# Substitutions in a nanobody against a NifU family protein

The binder covers a mixed surface on a NifU family protein from Actinomycetota: helices and loops that offer hydrophobic side chains, several acidic groups and a pair of cysteines, together with the C-terminal tail. Every structure and outcome here is a computed prediction, untested by experiment.

Target sequence: MLDEATIVLALDEVRSLVQADGGDMELVGLDADSVRLRLVLEGASCEECVMPRDFLEQIALDVLKRNVPGVAAVSIDDPREHPGYVPSEH

Starting nanobody (VHH): QLQLVESGGGLVQPGGSLRLSCEASGFTVSSTAMYWYRQAPGKQRELVAFINRAGYTANADSVKGRFTISRDNAKNTVYLQMNSLRPEDTAIYYCAKIRRIDGRLGEYWGKGTPVTVSS

Numbering runs sequentially along each chain and follows no antibody scheme. Substitutions are always in the binder. The starting nanobody is the first lead, and it has no reliable placement on the target.

## 1. A58Y

A58Y is predicted to bind worse than the start. It replaces a methyl group in CDR2 with a large phenolic ring. Neither version has a trustworthy pose, so contacts cannot explain the loss, and A58 stays.

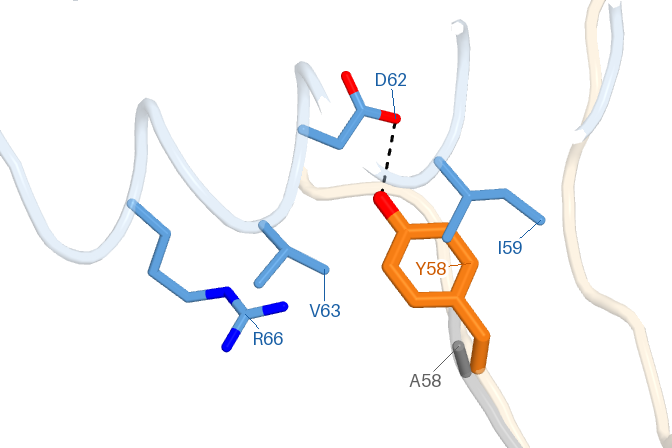
A58Y near target I59, D62, V63 and R66, with the old binder laid onto the new pose, the old side chain gray, the new one orange and target residues blue. Throughout, dashed lines are the polar contacts of just the one model drawn; the description keeps to bonds found in a majority of the models.

## 2. Y56N

With Y56N, computed binding is about level. CDR2 trades an aromatic ring for a small polar amide, and the placement remains uncertain. The start is still the current lead.

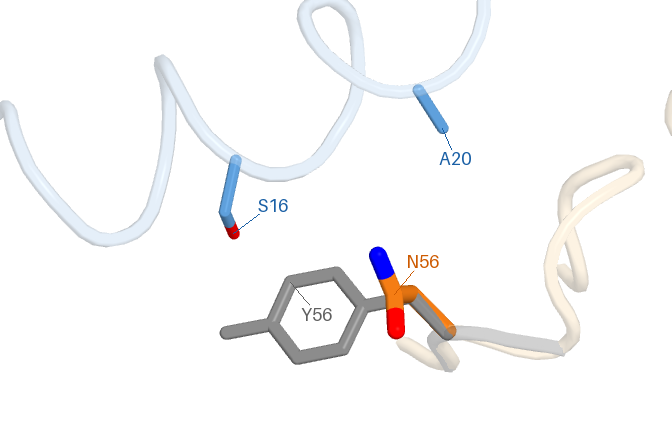
Y56N near target S16 and A20, with the old binder overlaid on the new pose.

## 3. N52V + A58W

N52V + A58W ranks worse. Both substitutions make CDR2 more hydrophobic, removing an amide and adding a bulky indole. No dependable interface emerges, and neither change is kept.

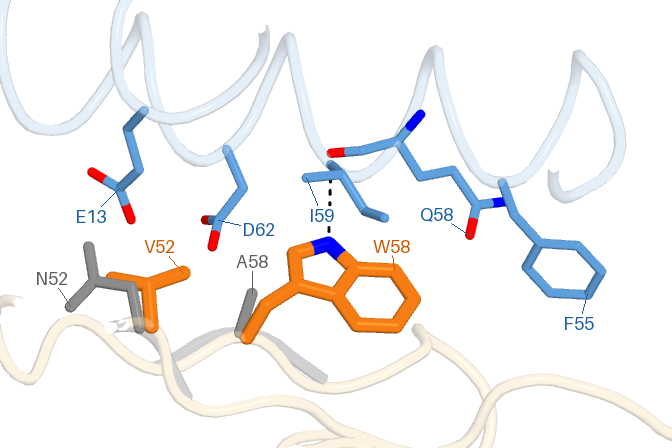
N52V and A58W with target E13, F55, Q58, I59 and D62, the old binder overlaid on the new pose.

## 4. Y35N + R53I + D102S

Y35N + R53I + D102S comes out behind in the prediction. CDR1 loses a ring, CDR2 a positive charge and CDR3 a negative one. With simultaneous changes and an unsettled pose, the cost cannot be traced to any one loop.

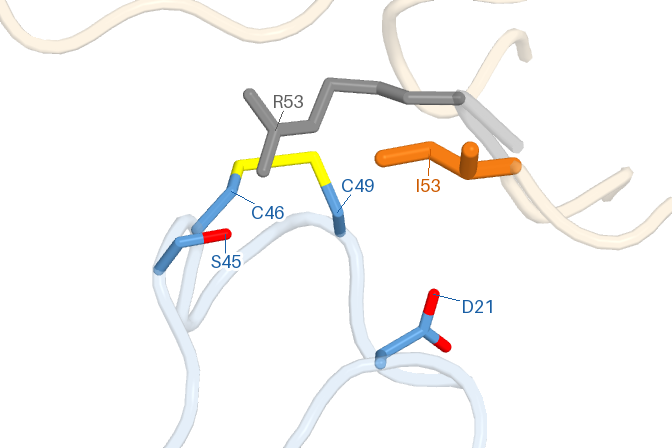
R53I beside target D21, S45, C46 and C49.

## 5. R53V + G103L

For R53V + G103L, computed binding goes down. A branched hydrophobe again replaces the CDR2 arginine, while leucine restricts a flexible CDR3 position. Losing the arginine may be a cost shared with variant 4, but neither variant isolates it or yields reliable contacts.

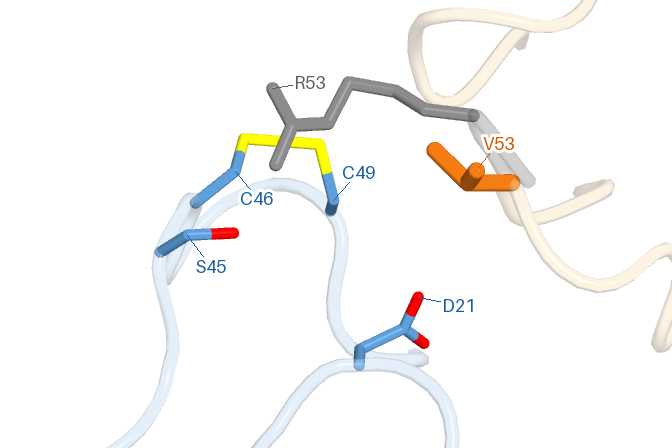
R53V beside target D21, S45, C46 and C49.

## 6. N52R

N52R is computed to be unfavorable. A long cationic side chain replaces a compact neutral amide in CDR2. The loss belongs to this substitution alone, although the uncertain pose leaves open whether size or charge is responsible.

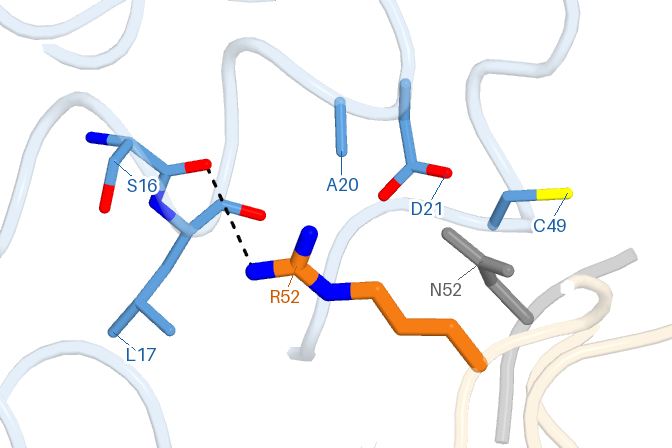
N52R among target S16, L17, A20, D21 and C49.

## 7. I101D

I101D ranks about the same as the current lead and is not carried forward. Turning a CDR3 hydrophobe into an acid is a sharp chemical change, yet the binder's position is unresolved with either residue.

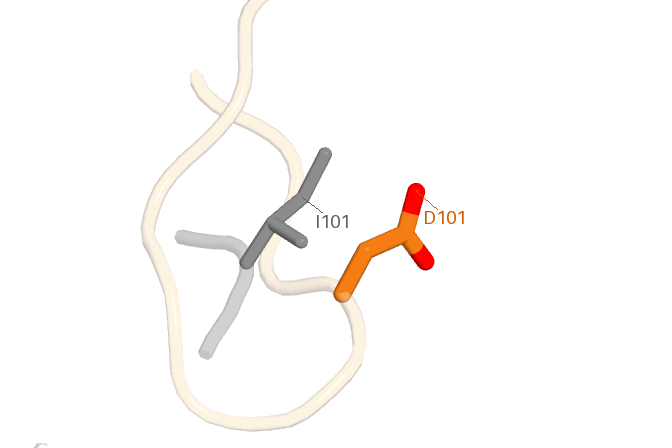
I101D, with no target residue near enough to draw.

## 8. F50R + Y56W

The variant F50R + Y56W is predicted to bind worse. Within CDR2, a phenyl ring gives way to a charged group and a tyrosine to a larger aromatic. There are no credible contacts to separate their effects.

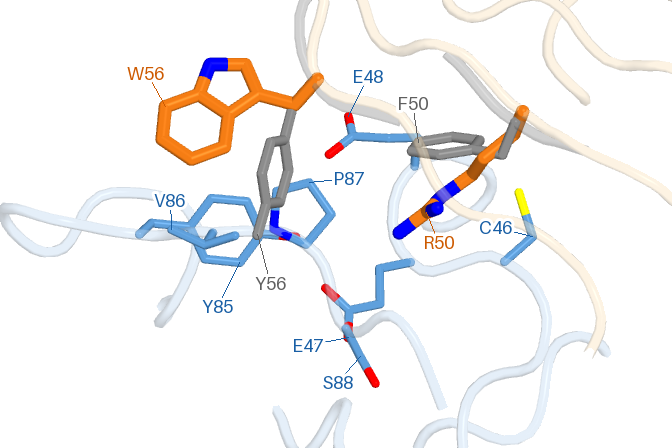
F50R and Y56W with target C46 to E48 and Y85 to S88, the old binder overlaid on the new pose.

## 9. F50M + N59F + R100L

Under F50M + N59F + R100L, computed binding goes down. CDR2 loses a ring at one position and gains one at another, and CDR3 gives up an arginine. The more hydrophobic loops still find no definite seat on the target.

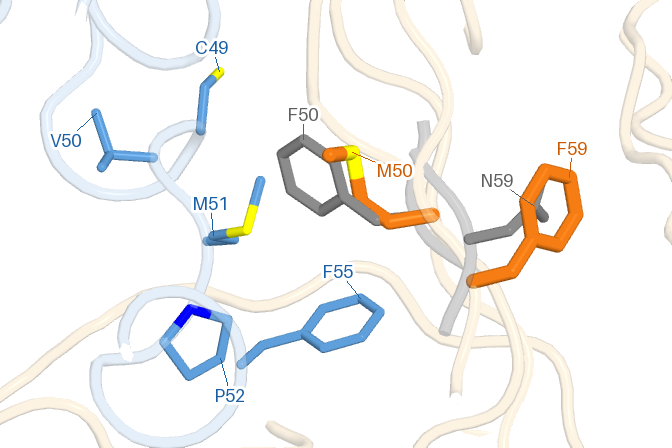
F50M and N59F near target C49, V50, M51, P52 and F55.

## 10. N52R + N59Q + D102W

N52R + N59Q + D102W ranks worse, with the pose still in doubt. The longer CDR2 amide and the CDR3 indole accompany an arginine that is already unfavorable alone, so N52R plausibly contributes to the loss.

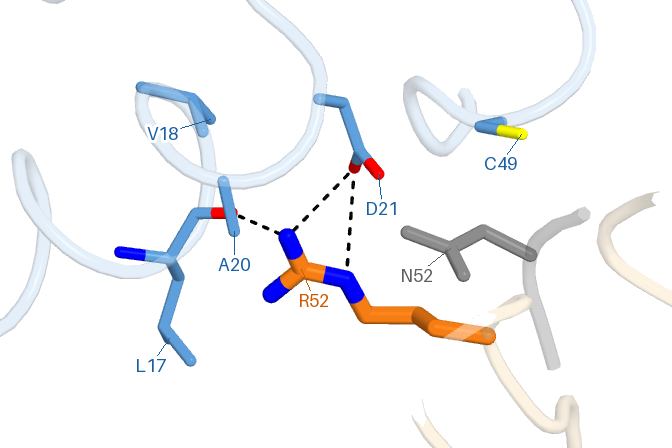
N52R among target L17, V18, A20, D21 and C49.

## 11. R53H + R104Q

R53H + R104Q leaves computed binding essentially unchanged. An arginine in CDR2 and another in CDR3 become largely neutral residues that can still form hydrogen bonds. Polarity at position 53 might distinguish this from variants 4 and 5, but there is no firm pose to support that inference.

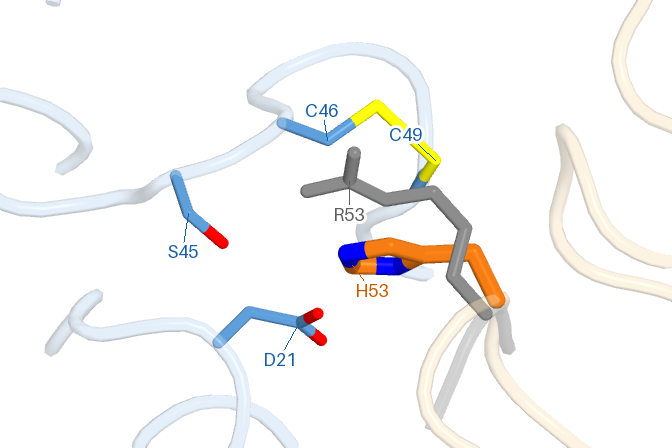
R53H beside target D21, S45, C46 and C49.

## 12. I98D + D102T + G103M

I98D + D102T + G103M comes out roughly even in the prediction. The acidic group moves toward the base of CDR3, and methionine replaces glycine. The placement stays ambiguous, and opposing effects could be cancelling. The start remains the current lead.

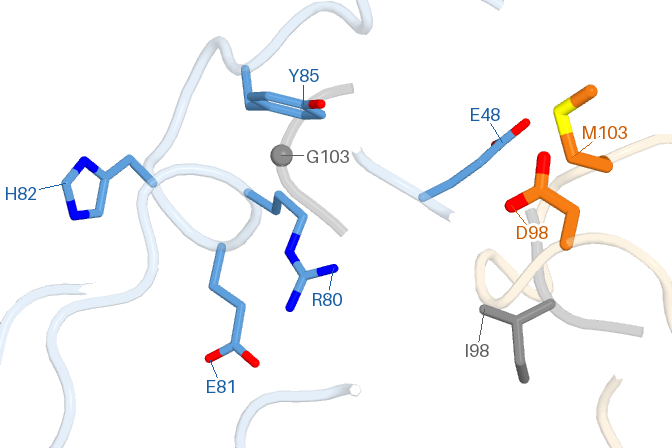
I98D and G103M with target E48, R80, E81, H82 and Y85.

## 13. F50P + R100Y

F50P + R100Y is computed to be unfavorable. Proline removes both a ring and a backbone hydrogen bond donor from the strand entering CDR2, while tyrosine removes a CDR3 charge. Either could matter, and the pose is too uncertain to say which.

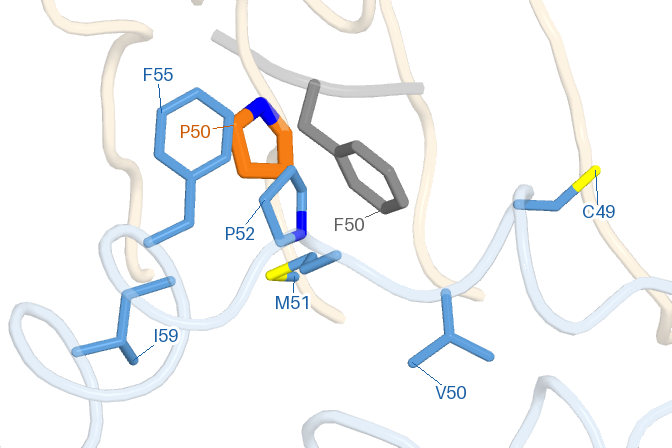
F50P near target C49 to P52, F55 and I59.

## 14. F50N + A58W

F50N + A58W comes out behind in the prediction, again without a dependable pose. Aromatic bulk shifts from one CDR2 position to another. Each variant so far that replaces F50 or enlarges A58 ranks worse, suggesting that the original arrangement suits this face, though only position 58 is tested alone.

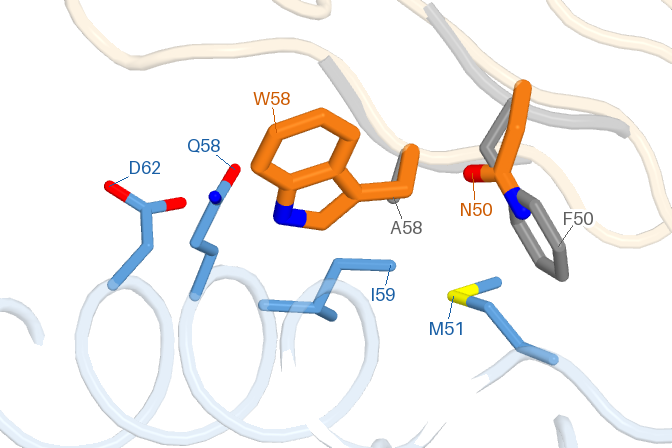
F50N and A58W with target M51, Q58, I59 and D62, the old binder overlaid on the new pose.

## 15. I98Y

I98Y is predicted to bind about as well as the current lead. An aromatic ring at the base of CDR3 settles the placement no more than the branched isoleucine does, and it is not kept.

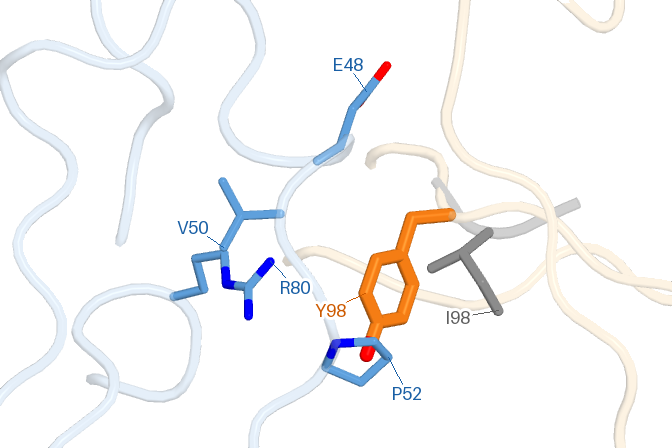
I98Y near target E48, V50, P52 and R80.

## 16. A33R + N52L + Y56F

A33R + N52L + Y56F ranks worse. CDR1 gains a long charged side chain, while CDR2 loses an amide and a hydroxyl. No reliable contacts explain the drop, although it matches the other variants that replace N52.

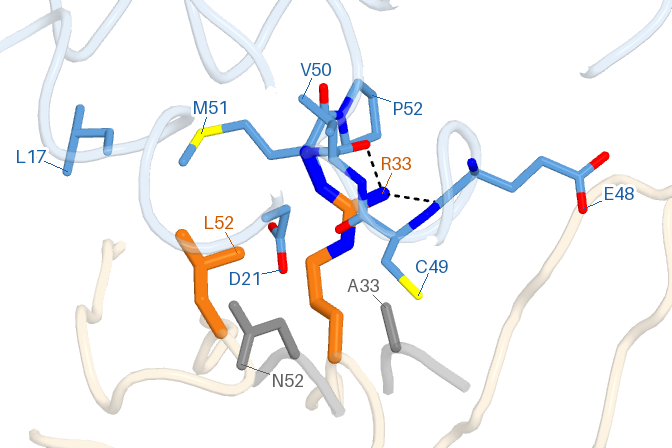
A33R and N52L with target L17, D21 and E48 to P52.

## 17. I98P + G103E

I98P + G103E is predicted to bind far better and becomes the current lead. The binder now has a well-defined placement, in which P98 rests against target E48 and E103 only grazes Y85, V86 and P87 of the target's tail.

Proline restricts backbone rotation, so at the base of CDR3 it may hold the loop in a shape that fits the target. Its ring can also lie against the nonpolar stem of a glutamate. A backbone effect would agree with the lack of gain in variants carrying aspartate or tyrosine here. However, replacing glycine also limits flexibility, and this variant does not separate the two substitutions.

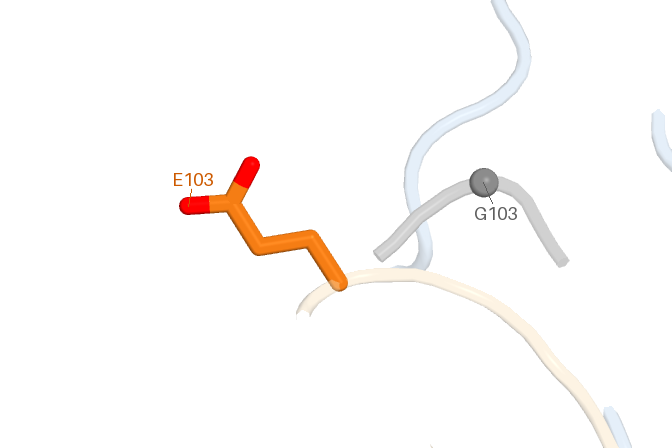
G103E, with the old binder overlaid on the new pose and no target residue near enough to draw.

## 18. Y56I + N59Y + E103G

With Y56I + N59Y + E103G, computed binding goes up, and all three pass into the current lead. In CDR2, I56 packs against target L17 as the tyrosine did, and an aliphatic side chain is a natural partner for leucine. Y59, like the asparagine before it, just brushes target F55 and Q58. In CDR3, the restored G103 keeps faint contact with target V86 and P87 but no longer reaches Y85.

The contacts change too little to assign the gain. The glutamate is evidently dispensable in this background, which points indirectly to the retained P98 as the more important change in variant 17.

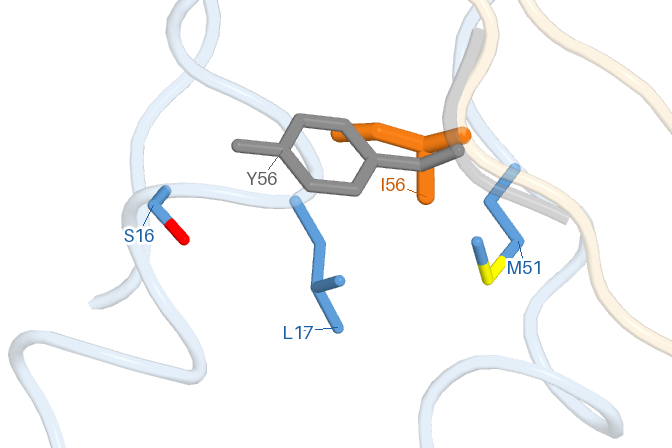
Y56I near target S16, L17 and M51.

## 19. Y35K

Y35K comes out ahead in the prediction and is kept. The CDR1 tyrosine had marginal contact with target E48, whereas the lysine lightly touches target P52. Elsewhere, binder R53 loses its packing against target C49.

These contacts do not account for the improvement. A positive charge may suit the acidic neighborhood of target E48, or removing the ring may relieve crowding, but no salt bridge from K35 appears in the model.

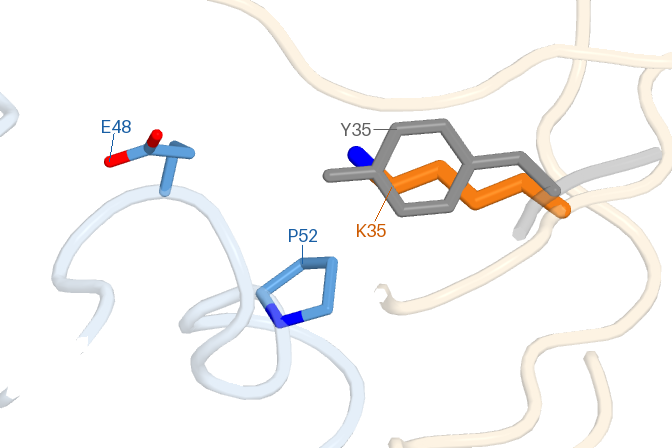
Y35K near target E48 and P52.

## The best-ranked design

The best design carries Y35K + Y56I + N59Y + I98P relative to the start. It ranks far better than the starting nanobody, and its interface is predicted with confidence.

Final sequence: QLQLVESGGGLVQPGGSLRLSCEASGFTVSSTAMKWYRQAPGKQRELVAFINRAGITAYADSVKGRFTISRDNAKNTVYLQMNSLRPEDTAIYYCAKPRRIDGRLGEYWGKGTPVTVSS

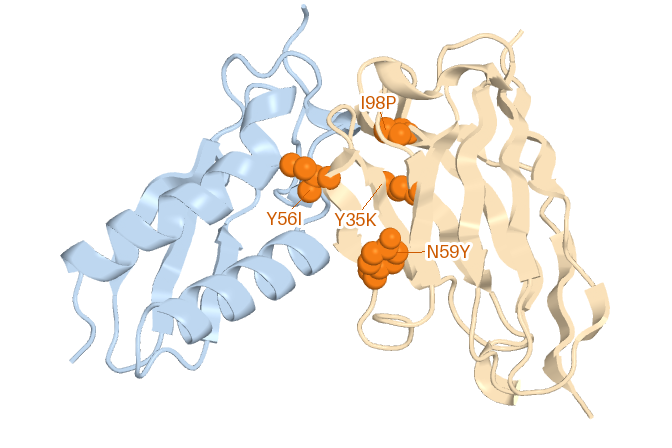
The whole final complex, with the target pale blue, the binder pale orange and side chains that differ from the start as orange spheres.

## What this target wants from a binder

The predictions favor a hydrophobic face over target M51, P52 and F55. Binder F50 lies against this whole patch, A58 meets M51 and F55, and the framework adds L47 against P52 and F55 and A60 against F55. Nearby, binder A33 sits on target C49 and I56 on target L17. The favored pattern is an aromatic ring at 50, small side chains at 33, 58 and 60, and aliphatic ones at 47 and 56, although the framework positions are never varied.

Around this patch, the modelled interface uses long basic side chains. Binder R53 forms a salt bridge with target D21 and a hydrogen bond to S45. Binder R100 forms a salt bridge with target E48, packs against E48 and P87, and hydrogen bonds to the S88 backbone. Framework K64 hydrogen bonds to target Q58.

In CDR3, the best-ranked designs have proline at 98, and in the final model the hydrophobic L105 nestles among target E48, R80, Y85 and P87. In CDR1, lysine is favored over tyrosine at 35.

The predictions disfavor tyrosine at 58 and arginine at 52, each tested alone. They also lean against replacing F50 or R100, making position 53 hydrophobic, or putting arginine at 33. Those warnings fit the final contacts but are less certain, because they come from combined substitutions in binders with no reliable pose.